Redesigning a minibinder against small ribosomal subunit protein bS16

The target, bS16 from the Terrabacteria group, has this sequence: MLRIRLSRTGRKNAPSYRIIVADQKAARDGAHVDRIGHYNPTTDPMTLSIDSEKAQKWLANGAQPTIRVTKLFKKEGIIK

The starting design, a minibinder of 74 residues, has this one: DEEIEDAIDEILDFVYEVGSPEFQFKNKHPLYVSREDYIEDYNLLKKIYEKFKDTEKGKELKKRLDEFLKLINQ

The predicted pose of the binder on its target:
């Protein structure tokens, strides 16, 4: 099963993320299938960049976004 | 293969974000406008906990949910 999830890239004191598609069972770094964006909540304005075409493709293929990714997709208008 | 594993990973990401020294809970955070946005996510994760509450992973999720709630209430 494919997931769309956040992958930490920031330091302990500065949260930052990539938005990735990965196989749930793989769980390893080398198992992510695609990278579709970046999210850094610490900048002002916040850094949020999502490739909408990729996101919609993976959603159509049945990838399941996590709660956080679902909220990000809603803020960007990718899902309702 | 578990919804519970995803929930644990997600709550750890929440704790990572809201527990960082640079994070200050305030209405002007671009993604989470208010405390209620975090409470919505807490409630979704709590529903997952209820499905698994009698398991070791369910107990771990509960511990992390309590930590998250404490952080968003300060």
């Amino acid at each position: 099963m494919l997931r769309i999830r956040l992958s930490r890239t920031g330091r302990k004191n500065a949260p930052s993320y990539r938005i990735i598609v990965a196989d749930q069972k793989a769980a390893r770094d080398g198992a992510h299938v695609d990278r579709i964006g970046h999210y850094n909540p610490t900048t002002d304005p916040m850094t949020l960049s999502i490739d909408s075409e990729k996101a919609q493709k993976w959603l159509a293929n049945g990838a399941q976004p996590t709660i956080r990714v679902t909220k990000l997709f809603k803020k960007e208008g990718i899902i309702k | 293969d578990e919804e519970i594993e995803d929930a644990i990973d997600e709550i750890l990401d929440f704790v990572y974000e809201v527990g960082s020294p640079e994070f200050q809970f305030k209405n002007k955070h671009p993604l989470y406008v208010s405390r209620e946005d975090y409470i919505e996510d807490y409630n979704l994760l709590k529903k997952i906990y209820e499905k698994f509450k009698d398991t070791e992973k369910g107990k771990e999720l509960k511990k992390r949910l309590d930590e998250f709630l404490k952080l968003i209430n300060q």

The site on the target is rich in positive charge. The binder's first helix forms salt bridges with target Arg3, Arg8 and Arg68 and lies against target Pro15 and Tyr17. The loop that follows reaches target Pro41 and Met46, and the second helix meets target Ile67 and Lys71.

Every structure here is computed, and every effect on binding is a prediction drawn from the modelled interface rather than a measurement. Each variant is built on the best design so far, called the reference, and its substitutions are carried forward only if it improves on that design.

1. The first variant changes leucine 45 to histidine in the binder's second helix, where the leucine rests against target Ile67. It would seem that this substitution leaves predicted affinity higher, and the variant becomes the reference. His45 still rests on Ile67, while contacts along the first helix rearrange: binder Asp6 gains a salt bridge with target Arg5, for example, and binder Leu12 loses a backbone hydrogen bond to target Arg8. The local contact alone does not explain the gain.

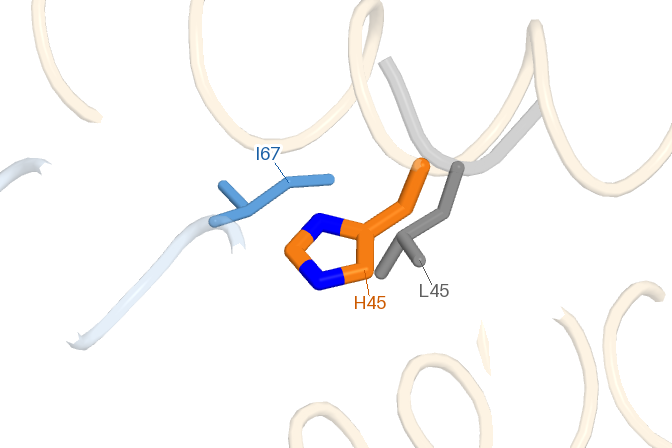
Leucine 45 to histidine, with the old side chain in gray, the new one in orange and target Ile67 in blue. Each close-up shows one of several predicted models, with close polar atoms joined by dashes; only those that persist from model to model count as bonds in the text.

2. Next door, leucine 44 to tyrosine alters another binder residue that leans on target Ile67. When placed in the reference, the tyrosine shifts predicted binding unfavorably, so Leu44 stays. Tyr44 keeps the contact with Ile67, but binder His45 loses it, suggesting that the larger ring crowds its neighbor off this small hydrophobic patch.

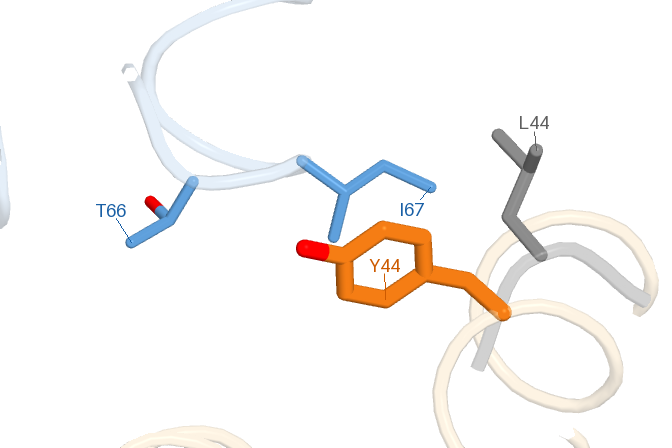
Leucine 44 to tyrosine, beside target Thr66 and Ile67.

3. Aspartate 41 to tryptophan replaces a second-helix residue that lies against target Lys71. The change seems to hurt modelled binding and is dropped. Trp41 touches target Arg68 as well as Lys71, and binder Val33 and Asp37 pick up target Lys75. These added contacts probably cannot make up for removing a negative charge beside the target's basic side chains.

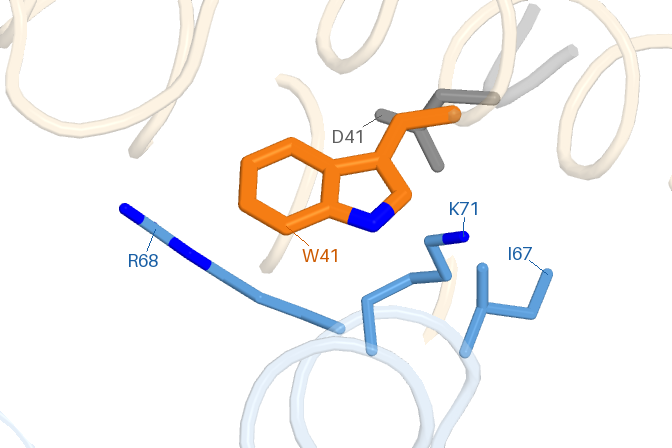
Aspartate 41 to tryptophan, with target Ile67, Arg68 and Lys71.

4. At the same position beside target Lys71, aspartate 41 to asparagine keeps the side chain's size and removes its charge. After this substitution, the binder is predicted to hold the target more loosely than the reference does. Asn41 leaves Lys71 and only grazes target Ile67. Since both a bulky replacement and a close neutral mimic fall short, charge is the likely value of Asp41, which is retained.

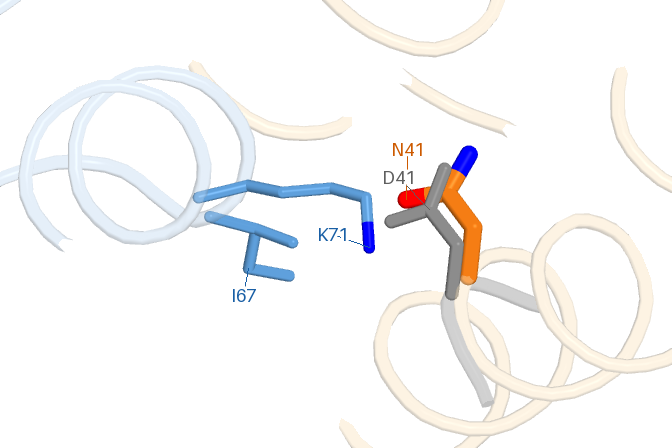
Aspartate 41 to asparagine, with target Ile67 and Lys71.

5. In the first helix, aspartate 13 to valine replaces a residue that forms a salt bridge with target Arg8 and sits against target Tyr17. Computed affinity appears lower, and Asp13 stays. Val13 touches target Leu6 and Tyr17 but cannot pair with Arg8, and binder Tyr16 and Glu17 lose contacts with target Asn13 and Pro15, respectively. The salt bridge may help seat this whole stretch of helix.

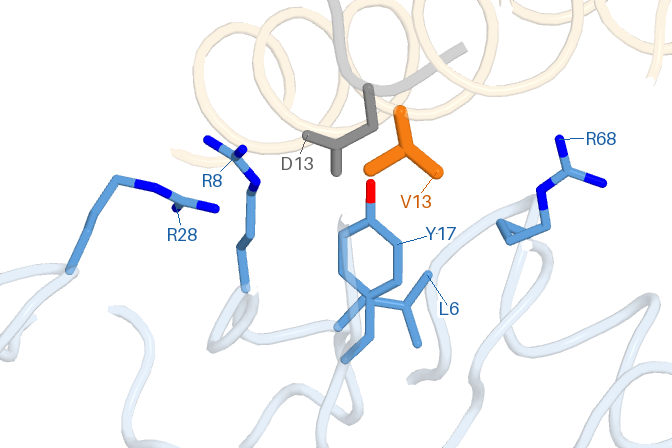
Aspartate 13 to valine, among target Leu6, Arg8, Tyr17, Arg28 and Arg68.

6. Tyrosine 32 to histidine falls in the binder's loop, where the tyrosine lies against target Lys71. Placed in the reference, it shifts predicted binding favorably and is carried forward. His32 makes a hydrogen bond to target Asp44, and the binder settles into a different pose, bringing its Glu10 against target Thr66 and its Ile48 against target Ile67. The benefit may come from the new polar bond, the repositioning, or both.

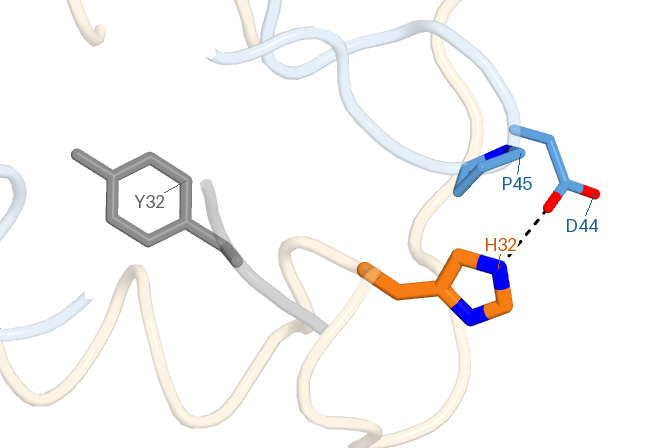
Tyrosine 32 to histidine near target Asp44 and Pro45, with the old binder laid onto the new pose.

7. This variant combines aspartate 9 to glutamine with aspartate 41 to glutamine. In the current reference, these aspartates form salt bridges with target Arg28 and Lys71, respectively. The pair seems to hurt predicted binding badly and is discarded. The binder can no longer be placed reliably on the target, so there are no new contacts to read. Losing a charge pairing on each helix is a plausible cause, though this variant cannot apportion the blame.

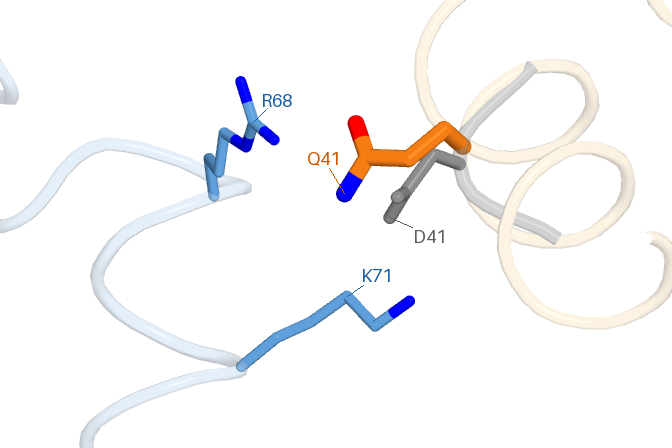
Aspartate 41 to glutamine near target Arg68 and Lys71, with the variant laid onto the earlier design's pose.

8. Glutamate 17 to histidine comes together with histidine 45 to phenylalanine. Binder Glu17 forms a salt bridge with target Arg68, hydrogen bonds to target Tyr17 and touches target Pro15 and Pro41, while His45 rests on target Ile67. After both substitutions, the binder is expected to hold on far more loosely than the reference does, and neither is kept. No dependable pose emerges. Removing the well-connected glutamate could account for this, but the phenylalanine may contribute.

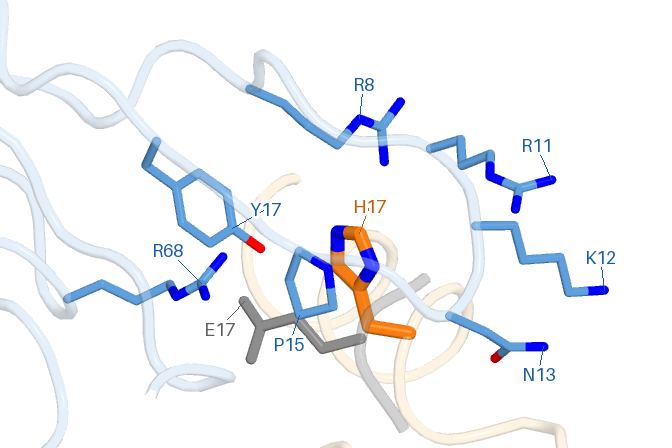
Glutamate 17 to histidine, with target residues including Arg8, Pro15, Tyr17 and Arg68.

9. Phenylalanine 14 to leucine changes a first-helix residue that lies along target Arg68. It would seem that the leucine leaves predicted affinity higher, and this variant becomes the reference. Leu14 keeps the Arg68 contact, while binder Asp37 gains a backbone hydrogen bond to target Lys71 and binder Glu40 settles against the same lysine. Perhaps the smaller hydrophobic side chain lets the second helix sit closer.

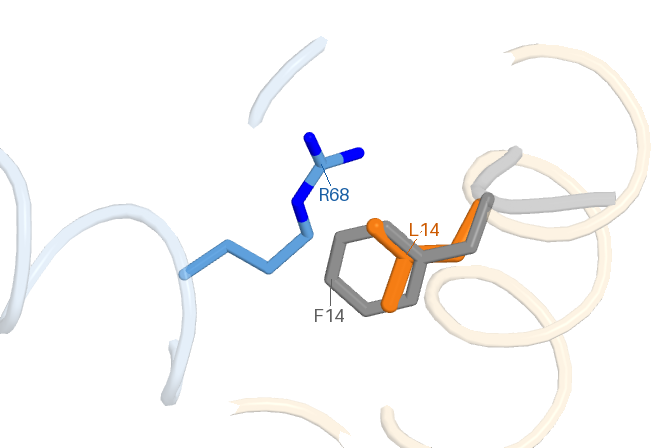
Phenylalanine 14 to leucine, beside target Arg68.

10. Aspartate 9 to tryptophan puts a large ring in the first helix, where the aspartate now touches target Arg28 without a salt bridge. The change seems to do nothing to modelled binding, so the reference stands. Trp9 also lies against Arg28, and the other contacts hold. In this reference, position 9 apparently has room for bulk and no strict need for charge.

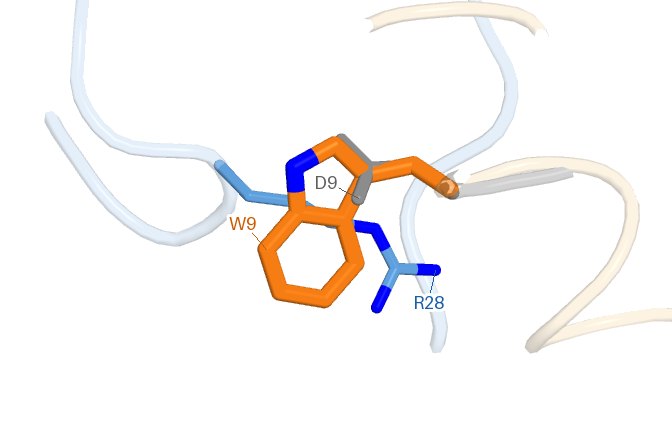
Aspartate 9 to tryptophan, beside target Arg28.

11. Glutamate 17 to arginine reverses the charge of the binder residue that pairs with target Arg68 and hydrogen bonds to target Tyr17. In the reference, this substitution shifts computed binding unfavorably, and Glu17 stays. Arg17 still touches target Pro15 but sits close to the positive charge of target Arg8. The pose moves, and binder Asp13 takes over the pairing with Arg68. Repulsion and the loss of the glutamate's polar bonds probably both count against it.

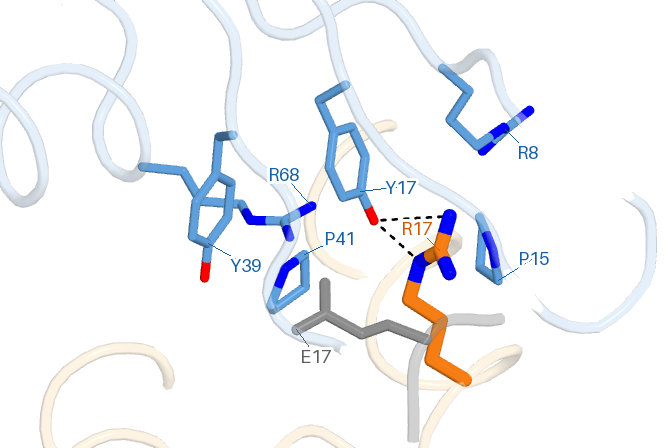
Glutamate 17 to arginine, among target Arg8, Pro15, Tyr17, Tyr39, Pro41 and Arg68.

12. Aspartate 9 to valine returns to the position that touches target Arg28. With valine there, the binder is predicted to grip much more loosely than the reference does, and the variant is set aside. Val9 makes no lasting contact with the target. Binder Asp13 also loses its salt bridge with target Arg8, and binder Glu17 its hydrogen bond to target Tyr17. Since tryptophan is tolerated, lost charge alone is an unlikely cause. Valine branches close to the backbone and suits helices poorly, so it may disturb the helix carrying these acids.

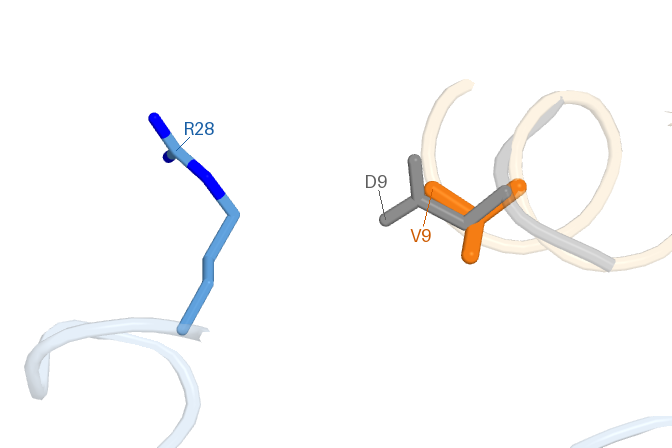
Aspartate 9 to valine, with target Arg28.

13. Tyrosine 16 to isoleucine replaces a first-helix residue that lies against target Arg8 and Pro15 and hydrogen bonds to the backbone of target Asn13. Predicted affinity would seem to remain about where it was, and Tyr16 is retained. Ile16 only brushes Arg8 and Asn13. The thinner contacts do not explain the even result, though they suggest that the tyrosine contributes less than its appearance implies.

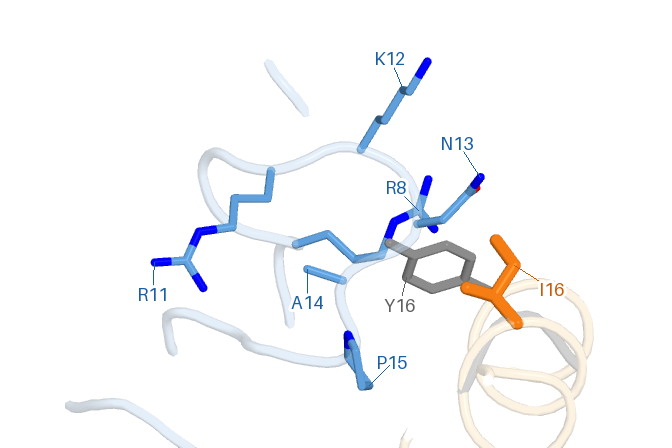
Tyrosine 16 to isoleucine, with target Arg8 and the stretch from Arg11 to Pro15.

14. Aspartate 9 to glutamine now appears alone, at the position beside target Arg28. Placed in the reference, it leaves modelled binding about unchanged and is not adopted. Gln9 makes only glancing contact with Arg28, which again suggests that this charge is dispensable. The large loss in variant 7 therefore more likely reflects glutamine 41 or the combination, although the reference has changed since then.

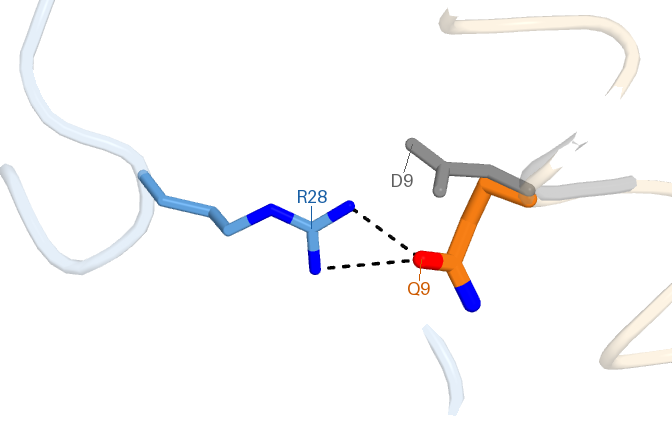
Aspartate 9 to glutamine, with target Arg28.

15. Aspartate 37 to serine changes a second-helix residue that forms a salt bridge with target Lys75 and bonds through its backbone to target Lys71. The substitution seems to make little difference to predicted binding, so Asp37 remains. Ser37 keeps the backbone bond and adds a side-chain hydrogen bond to Lys71, which may offset the lost salt bridge.

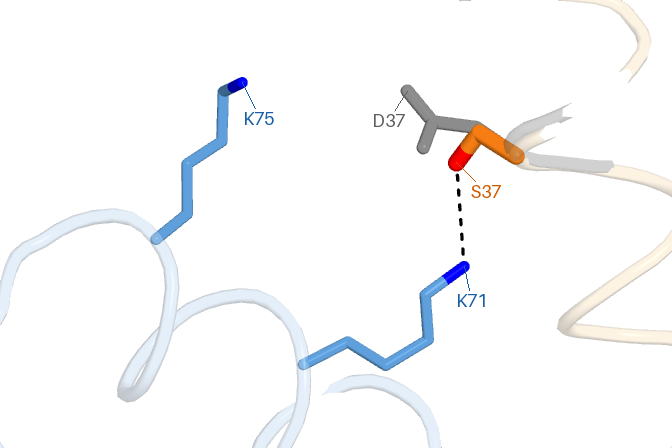
Aspartate 37 to serine, with target Lys71 and Lys75.

16. Glutamate 10 to aspartate is paired with aspartate 41 to serine. Binder Glu10 hydrogen bonds to target Thr66 and to the backbone of target Arg68, while Asp41 forms a salt bridge with target Lys71. After these substitutions, the computed hold on the target is far looser than that of the reference, and both are dropped. Asp10 trades those hydrogen bonds for a salt bridge with Arg68, and Ser41 scarcely reaches Lys71. Shorter reach at position 10 and lost charge at position 41 may both matter, but their effects cannot be separated here.

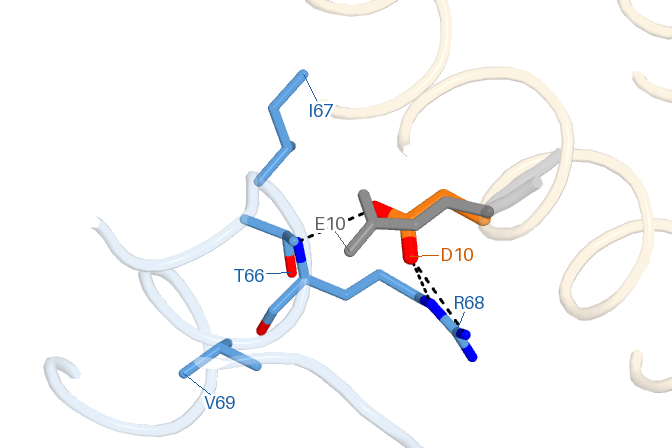
Glutamate 10 to aspartate, with target Thr66, Ile67, Arg68 and Val69.

17. Aspartate 6 to alanine is paired with leucine 31 to asparagine. Binder Asp6, in the first helix, forms a salt bridge with target Arg3 and touches target Thr66, while Leu31, in the loop, has no consistent partner on the target. Together they would seem to leave predicted affinity higher, and both are kept. Ala6 rests against Arg3, the backbone of Asn31 hydrogen bonds to that of target Met46, and binder Pro30 gains a backbone hydrogen bond to target Lys75. A better-seated loop is a possible reason, but neither substitution is tested alone.

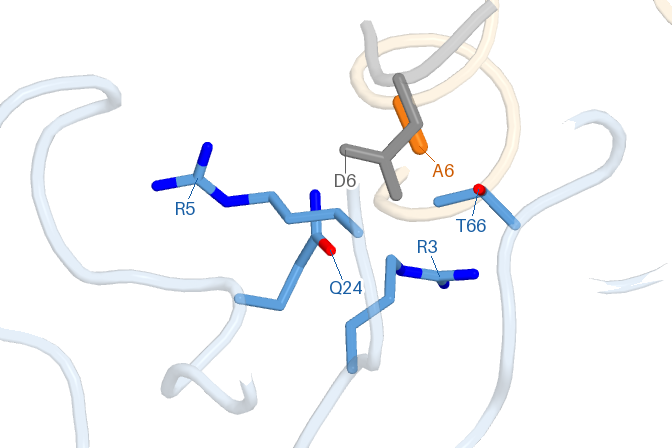
Aspartate 6 to alanine, with target Arg3, Arg5, Gln24 and Thr66.

The best design overall is variant 17, which differs from the start by Ala6, Leu14, Asn31, His32 and His45. It is predicted to bind far better than the starting design, and its interface is modelled with confidence.

Its sequence is: DEEIEAAIDEILDLVYEVGSPEFQFKNKHPNHVSREDYIEDYNLHKKIYEKFKDTEKGKELKKRLDEFLKLINQ

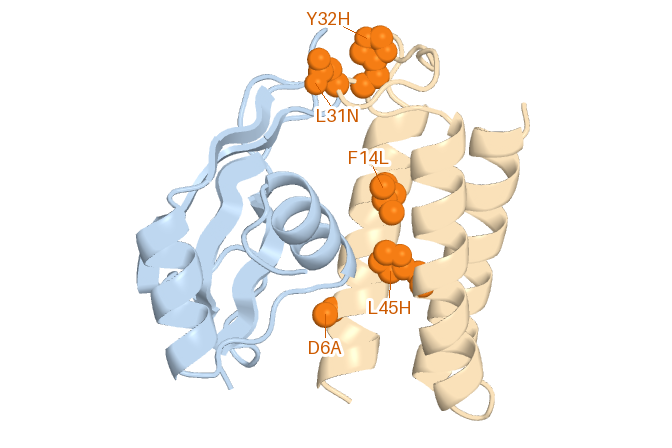
The final complex, with the target in pale blue, the binder in pale orange and the side chains that differ from the start as orange spheres.

Against this target, the predictions favor acids placed where they meet particular basic residues: binder Asp13 at target Arg8, Glu17 at target Arg68 and Asp41 at target Lys71. Binder Glu10, which reaches target Thr66 and the backbone of Arg68, also looks worth keeping, although it is changed only in a pair. Other acids matter less, since position 9 accepts tryptophan or glutamine, position 37 accepts serine, and position 6 accepts alanine alongside Asn31.

Around those charges, the predictions favor side chains of moderate size. Leucine suits binder position 14 against target Arg68, and Leu44 and His45 suit the patch at target Ile67. In the loop, they favor histidine at position 32, within hydrogen-bonding reach of target Asp44. They argue against removing the negative charge at binder positions 13 and 41, reversing it at 17, enlarging position 44 to tyrosine, or placing valine in the helix at position 9.